Mutating a nanobody against a bacterial UPF0235 protein

The target is the bacterial UPF0235 protein HT051_01075.

Target sequence: MLAVRLTPKSSRDGVDGAELHGEETYLKARVRALPSEGAANKALEKLIAKWLRVPGSSVSVAQGGKSRLKQVKIDGDPEELASKIEALLAS

Starting nanobody, numbered sequentially along the chain: EVQLVESGGGLVQAGGSLGLSCSASGLPVSISTVGWYRQAPGKQREFVARIRLHDKTEYADTVKGRFTISRDNAKNTVYLQMNSLKPEDTAVYYCSSRFFLGETYWGQGTLVTVSS

Predicted structure:
Amino acid sequence: MLAVRLTPKSSRDGVDGAELHGEETYLKARVRALPSEGAANKALEKLIAKWLRVPGSSVSVAQGGKSRLKQVKIDGDPEELASKIEALLAS
Amino acid sequence: EVQLVESGGGLVQAGGSLGLSCSASGLPVSISTVGWYRQAPGKQREFVARIRLHDKTEYADTVKGRFTISRDNAKNTVYLQMNSLKPEDTAVYYCSSRFFLGETYWGQGTLVTVSS
């Protein structure tokens, strides 16, 4: 489960790194999609799937429907996913 | 499998120093929230120190100025340097780690005994 801070209606889709928000670590992400709940959430799911190179069906917004603070579920091996995320954030 | 292994515990005289290590496998400490907790006999487990993203640290009031948490990302290891030890610091010390909103993992603990 990833915490994501989403900026919709952006000039591009992308993951901008990680930050602390309160006591939790959040990915910073942006999508071109408008802030309507369904469009932005679907765009985020596609962005994360592409970023991690995992199937789109394995990524879903689990919480934070209308909020910019999303919880994103990713199916798969936690150790492999964590290694991919660390490597991507270091580049 | 995710594993946390504490080491460095032992017997030390009051006023002495001791360094603990938490070696992690399966999850990166570089972007995880890693903490130290301790439990004395007959007491509840209590927070000692925590390190978060960008080396943001937090300490319990009872250890501030005496204990220092740090990490070595290349070794995937977190440290607790304990100085000016008191008998009240006697406890089993546990390492914990959490990756984003994931599950919290715990080590088996390492015993620290501070004699007067």

Every structure and binding outcome here comes from computer prediction, and none has been measured.

Problem. The first candidate changes binder serine 30 to asparagine in CDR1, where the serine hydrogen-bonds to target Glu86. Is it predicted to bind at least as well as the incumbent, for now the starting design?

Solution. No, it is predicted to fall short. Asparagine keeps the hydrogen bond and also rests against target Glu86, so the contacts do not explain the decline. Serine stays.

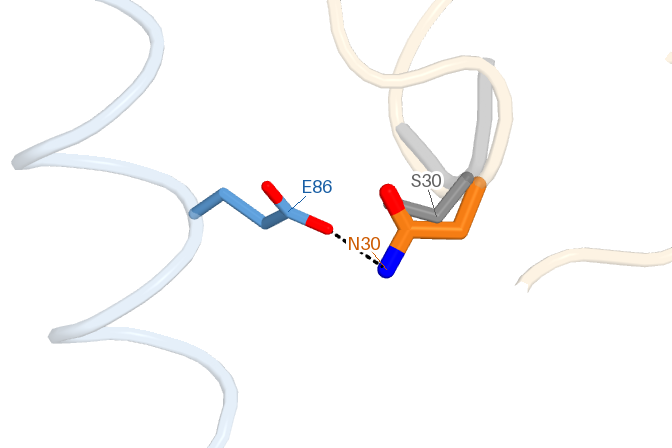
Serine 30 to asparagine beside target Glu86, with the old side chain gray, the new one orange and target residues blue. Here and below, any dashes link polar atoms that lie close in one sampled model; the text goes by what most predictions agree on, which may be fewer bonds.

Problem. A candidate combines leucine 53 to alanine in CDR2 with leucine 101 to isoleucine in CDR3. Binder Leu53 lies against target Ala18, Glu19 and Leu20. Binder Leu101 touches target Met1, Ala3, Glu24 and Gln71, and shares a backbone hydrogen bond with Met1. What is the expected outcome?

Solution. Binding is likely to be greatly impaired, and no reliable bound structure emerges. Lost nonpolar surface at 53 or branching near the backbone at 101 could be responsible. Neither mutation is kept.

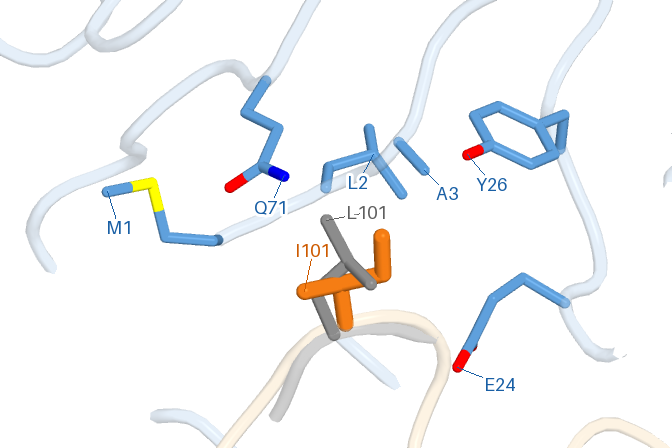
Leucine 101 to isoleucine near target Met1, Ala3, Glu24 and Gln71.

Problem. Leucine 101 to glycine removes the binder side chain that meets target Met1, Ala3, Glu24 and Gln71. Is this candidate expected to keep, gain or lose binding?

Solution. It is likely to gain binding, and becomes the incumbent. The glycine backbone hydrogen-bonds to target Glu24, and binder Phe100 gains a backbone bond with target Ala3. Binder Arg52 trades its salt bridge with target Glu23 for a bond to the Gly22 backbone. Small, flexible glycine may let CDR3 settle into a better fit.

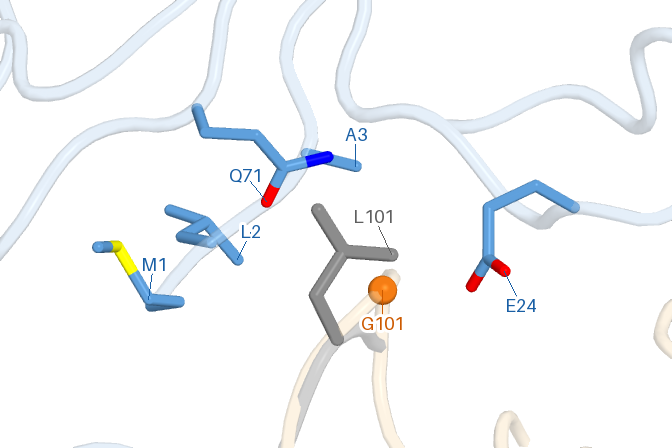
Leucine 101 to glycine among target Met1, Ala3, Glu24 and Gln71.

Problem. Binder Pro28 in CDR1 touches target Glu86, while binder Leu53 covers target Ala18, Glu19, Leu20 and now Thr25. How does proline 28 to phenylalanine, with leucine 53 to tyrosine, compare with the incumbent?

Solution. It probably underperforms by a wide margin, and the model cannot place it with confidence. Either aromatic ring might crowd its site, or CDR1 might miss the rigidity of proline. The incumbent stands.

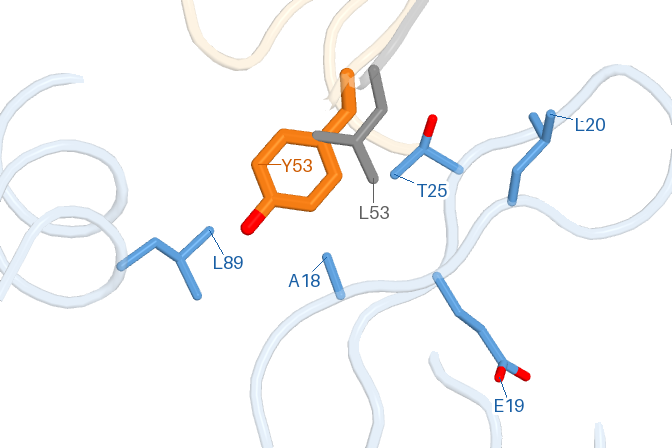
Leucine 53 to tyrosine beside target Ala18, Glu19, Leu20 and Thr25.

Problem. A candidate pairs isoleucine 31 to leucine in CDR1 with glycine 102 to valine in CDR3. Binder Ile31 touches target Glu86, and binder Gly102 only grazes target Met1. Is it expected to hold the incumbent's level?

Solution. No, the prediction falls far below it, and both mutations are dropped. Leucine adds contact with target Leu89, but valine still only brushes Met1. Binder Gly101 loses its bond to target Glu24, and binder Arg52 its bond to target Gly22. Valine may constrain the loop without adding useful contact, though its effect is not isolated.

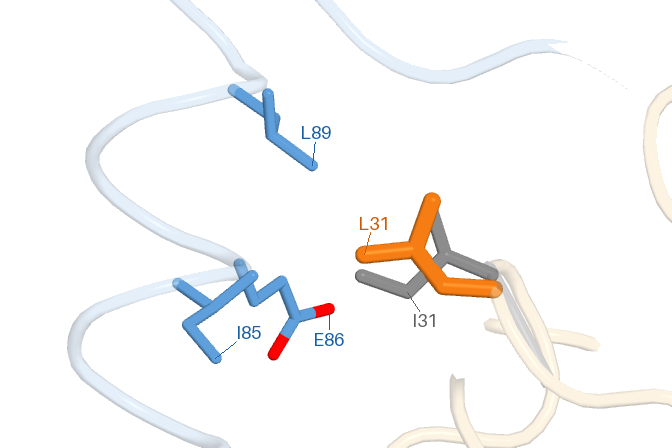
Isoleucine 31 to leucine near target Ile85, Glu86 and Leu89.

Problem. What is expected from isoleucine 31 to phenylalanine together with arginine 52 to tyrosine? Binder Ile31 meets target Glu86. Binder Arg52, in CDR2, lies along target Leu20 and Glu23 and bonds to the Gly22 backbone.

Solution. Binding is likely improved, and both mutations enter the incumbent. Phenylalanine spans target Glu86 and Leu89, while tyrosine keeps contact with target Leu20 and Glu23. Binder Arg50 forms a salt bridge with that glutamate, and binder Phe100 reaches target Ile85. The rings may cover these surfaces more fully, but neither can be credited alone.

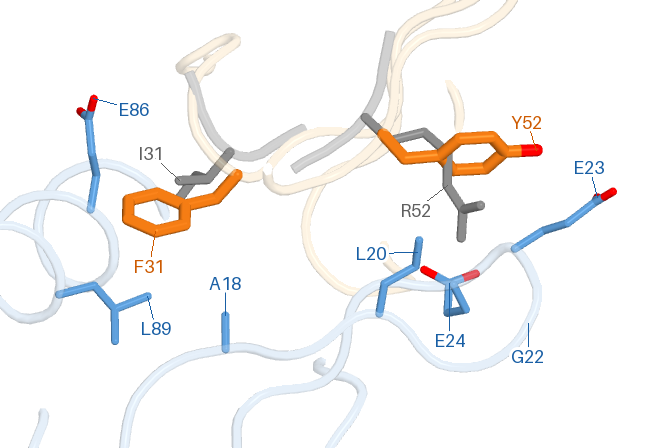
Arginine 52 to tyrosine and isoleucine 31 to phenylalanine, with target Leu20, Gly22, Glu23, Glu86 and Leu89.

Problem. Leucine 53 to serine puts a small polar group where the binder covers target Ala18, Glu19, Leu20 and Thr25. Should we expect binding to hold, rise or fall?

Solution. It is likely to fall, so leucine stays. Serine touches and hydrogen-bonds to target Thr25, and binder Phe31 and His54 pick up contact with target Ala18. These additions apparently cannot replace leucine's broader nonpolar coverage.

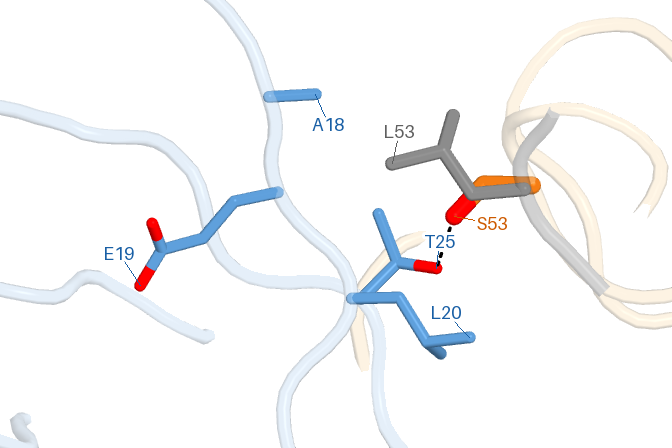
Leucine 53 to serine beside target Ala18, Glu19, Leu20 and Thr25.

Problem. Binder Lys56 in CDR2 makes only glancing contact with target Leu20. How does lysine 56 to isoleucine fare against the incumbent?

Solution. It probably matches it. Isoleucine is just as marginal at target Leu20, which suggests that greater hydrophobicity offers little at this distance. Lysine is retained.

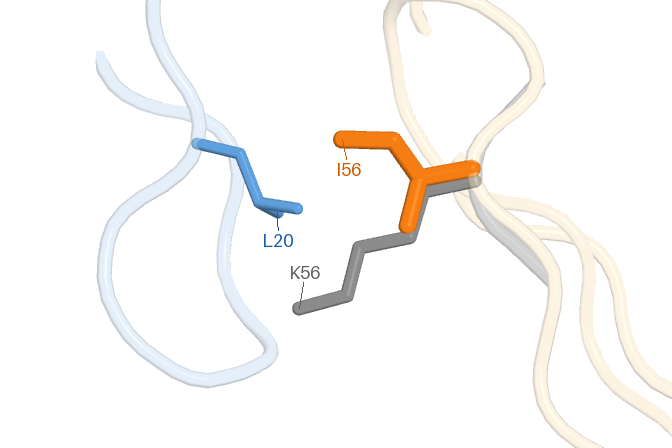
Lysine 56 to isoleucine near target Leu20.

Problem. Binder Phe100 in CDR3 nestles among target Leu2, Ala18, Thr25, Tyr26, Leu27, Ile85 and Leu89, with a backbone bond to Ala3. Is phenylalanine 100 to glutamine predicted to do at least as well?

Solution. No, it is predicted to fall far short, with no dependable binding arrangement. A polar amide is probably a poor substitute for a ring in this largely hydrophobic pocket. Phenylalanine stays.

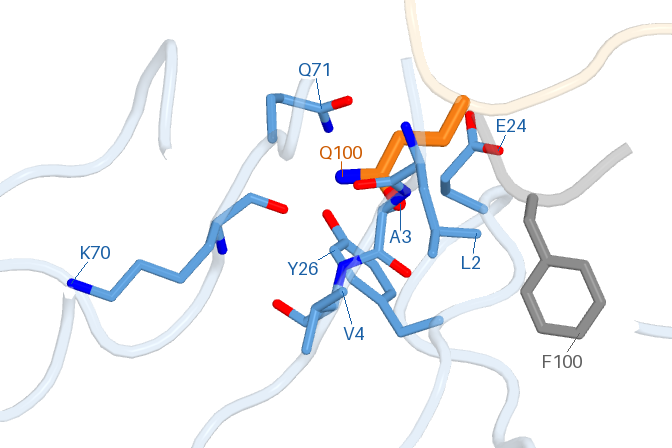
Phenylalanine 100 to glutamine, overlaid on the incumbent's pose, with target Leu2, Ala3, Glu24 and Tyr26.

Problem. A candidate carries leucine 27 to histidine in CDR1 and glycine 102 to phenylalanine. Binder Leu27 scarcely reaches target Ala82, and binder Gly102 scarcely reaches target Met1. What outcome is expected?

Solution. Binding is likely improved, and this candidate becomes the incumbent. Histidine has no consistent target contact. Phenylalanine lies against target Met1, Leu2, Pro78, Leu81 and Ile85, and forms a backbone bond with Met1. Binder Phe31 and Thr33 also gain hydrogen bonds, to target Thr25 and Glu23 respectively. Filling a vacant hydrophobic patch is a plausible cause, although the mutations are not tested separately.

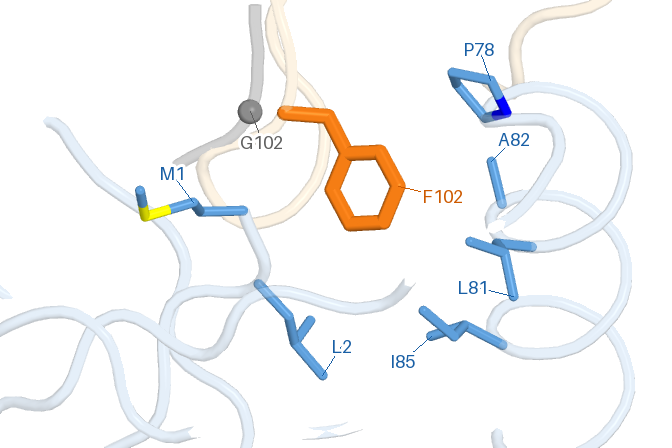
Glycine 102 to phenylalanine among target Met1, Leu2, Pro78, Leu81 and Ile85.

Problem. Binder Pro28 now rests on target Ala82 and Glu86, and binder Tyr52 on target Leu20 and Glu23. Is proline 28 to glutamine, with tyrosine 52 to serine, expected to preserve, strengthen or weaken binding?

Solution. It is likely to weaken it greatly, and is set aside. Glutamine makes a backbone bond to target Glu86 but leaves Ala82, while serine touches only target Leu20. Binder Phe31 loses its hold on target Thr25 and Glu86. A shifted CDR1, the missing ring at 52, or both may be the cause.

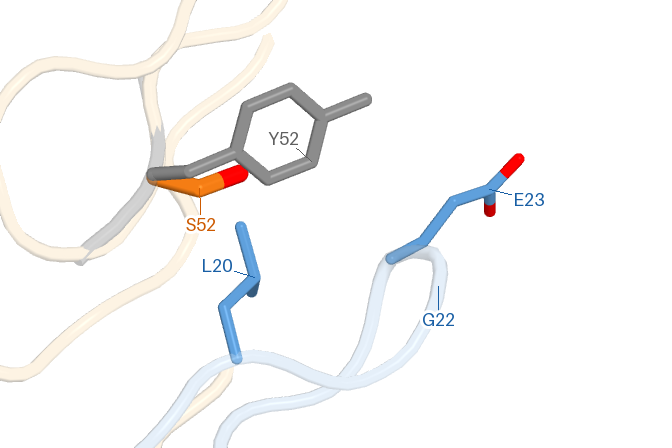
Tyrosine 52 to serine near target Leu20, Gly22 and Glu23.

Problem. Consider tyrosine 52 to phenylalanine with phenylalanine 102 to isoleucine. Binder Tyr52 contacts target Leu20 and Glu23, and binder Phe102 fills the patch between target Met1, Leu2, Pro78, Leu81 and Ile85. How does the candidate compare?

Solution. It probably performs far worse, so the incumbent remains. The ring at 52 keeps the same partners, but isoleucine reaches only target Leu2 and Pro78 and lacks the backbone bond with Met1. An underfilled patch seems the likelier cause, though the lost tyrosine hydroxyl may also matter.

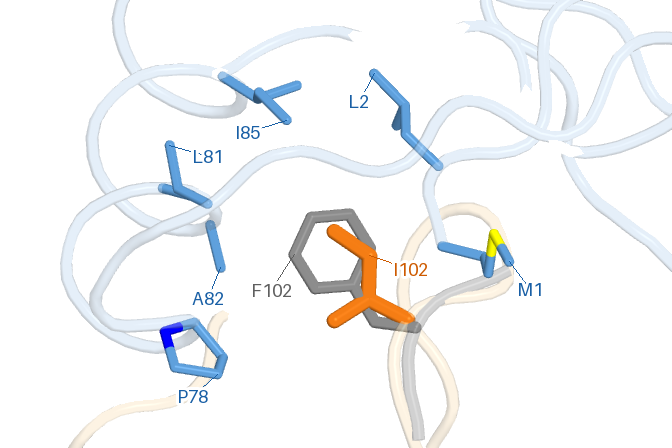
Phenylalanine 102 to isoleucine among target Met1, Leu2, Pro78, Leu81 and Ile85.

Problem. A candidate joins serine 32 to isoleucine in CDR1 with leucine 53 to tryptophan. Binder Ser32 skims target Thr25, and binder Leu53 covers target Ala18, Glu19, Leu20 and Thr25. Is it expected to equal or beat the incumbent?

Solution. No, it is predicted to be far weaker, and yields no trustworthy complex. Both mutations add bulk near target Thr25, so crowding by either is possible. Neither is kept.

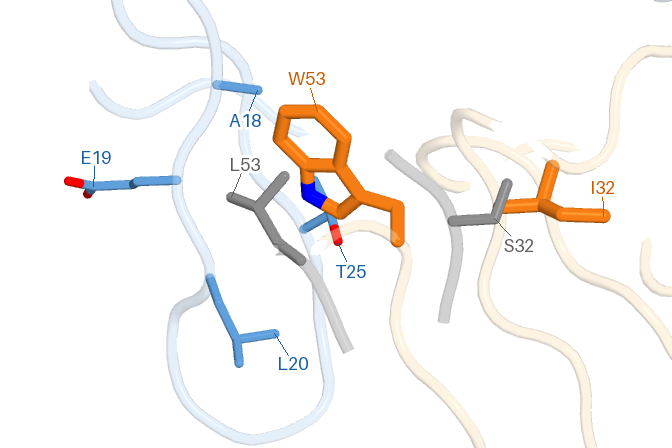
Leucine 53 to tryptophan and serine 32 to isoleucine, with target Ala18, Glu19, Leu20 and Thr25.

Problem. Binder Tyr105 in CDR3 is only just within reach of target Pro78. What is the expected result of tyrosine 105 to tryptophan?

Solution. Binding is likely comparable. Tryptophan finds no lasting contact with the target, so this position seems peripheral. Tyrosine stays.

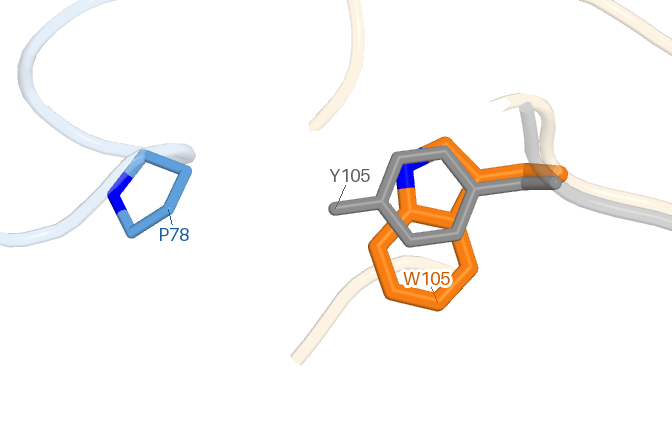
Tyrosine 105 to tryptophan near target Pro78.

Problem. Binder Tyr52 lies on target Leu20 and Glu23, and the backbone of binder Gly101 bonds to target Glu24. With tyrosine 52 to asparagine and glycine 101 to arginine, is binding expected to be kept, gained or lost?

Solution. Much of it is likely to be lost, and the incumbent holds. Asparagine touches only target Leu20. Arginine contacts target Met1, Ala3 and Gln71 and forms a salt bridge with Glu24, but binder Arg98 loses its own bridge to that glutamate. The new charge may merely displace an existing partner, and the smaller residue at 52 could share the blame.

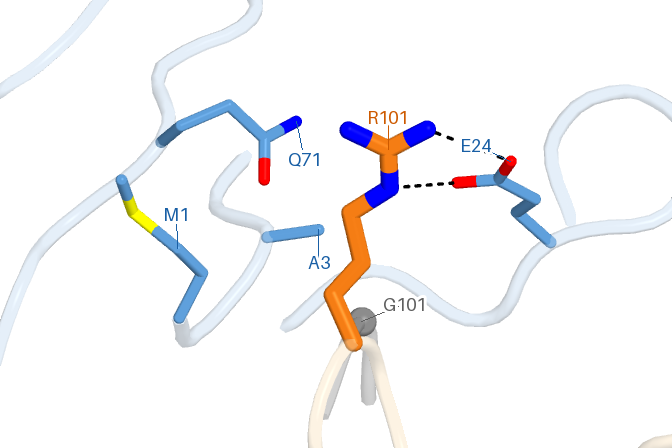
Glycine 101 to arginine among target Met1, Ala3, Glu24 and Gln71.

Problem. Proline 28 to arginine places a positive charge where the binder rests on target Ala82 and Glu86. How does it measure up to the incumbent?

Solution. It probably underperforms badly, and proline stays. Arginine forms a salt bridge with target Glu86 but leaves Ala82. Binder Phe31 and Thr33 lose their hydrogen bonds to the target, and binder Phe102 loses contact with target Leu81. Proline may hold CDR1 in a shape worth more than the added charge pair, consistent with the other candidates that replace it.

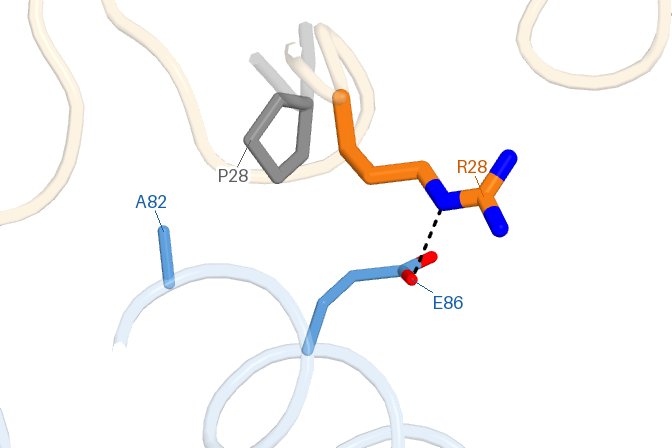
Proline 28 to arginine beside target Ala82 and Glu86.

The best design overall carries leucine 27 to histidine, isoleucine 31 to phenylalanine, arginine 52 to tyrosine, leucine 101 to glycine and glycine 102 to phenylalanine. It is predicted to bind far better than the starting nanobody, with a confidently modelled interface.

Final sequence: EVQLVESGGGLVQAGGSLGLSCSASGHPVSFSTVGWYRQAPGKQREFVARIYLHDKTEYADTVKGRFTISRDNAKNTVYLQMNSLKPEDTAVYYCSSRFFGFETYWGQGTLVTVSS

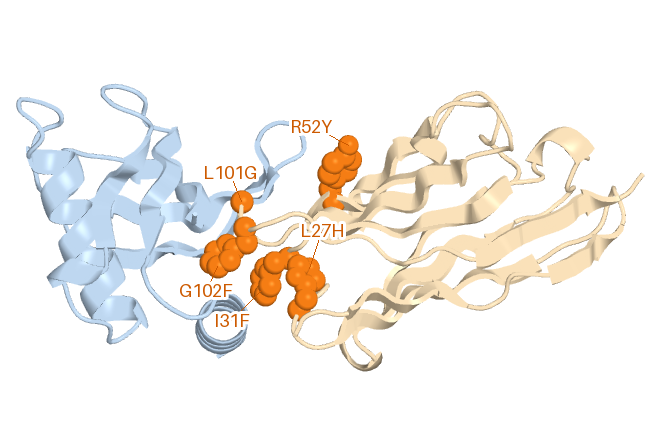
The whole final complex, with the target pale blue, the binder pale orange and side chains that differ from the start as orange spheres.

For this target, the predictions favor aromatic rings at binder positions 100 and 102, filling the hydrophobic surface around target Leu2 and Ile85, with glycine between them and Phe99 against the target's helix. They favor a medium-sized nonpolar leucine at binder position 53, over target Ala18 to Leu20. Binder Phe31 near target Leu89 and binder Tyr52 near target Leu20 are supported as a pair. Binder Pro28 and Ser30 suit the area around target Glu86, while binder Arg50 and Arg98 supply partners for target Glu23 and Glu24.

The predictions discourage polar replacements at binder positions 53 and 100, and trading proline 28 for a salt bridge. More tentatively, since the evidence comes from paired mutations, they disfavor large rings at 53, small residues at 52, bulk at 101, and valine or isoleucine at 102. The changes tried at peripheral binder positions 56 and 105 make little predicted difference.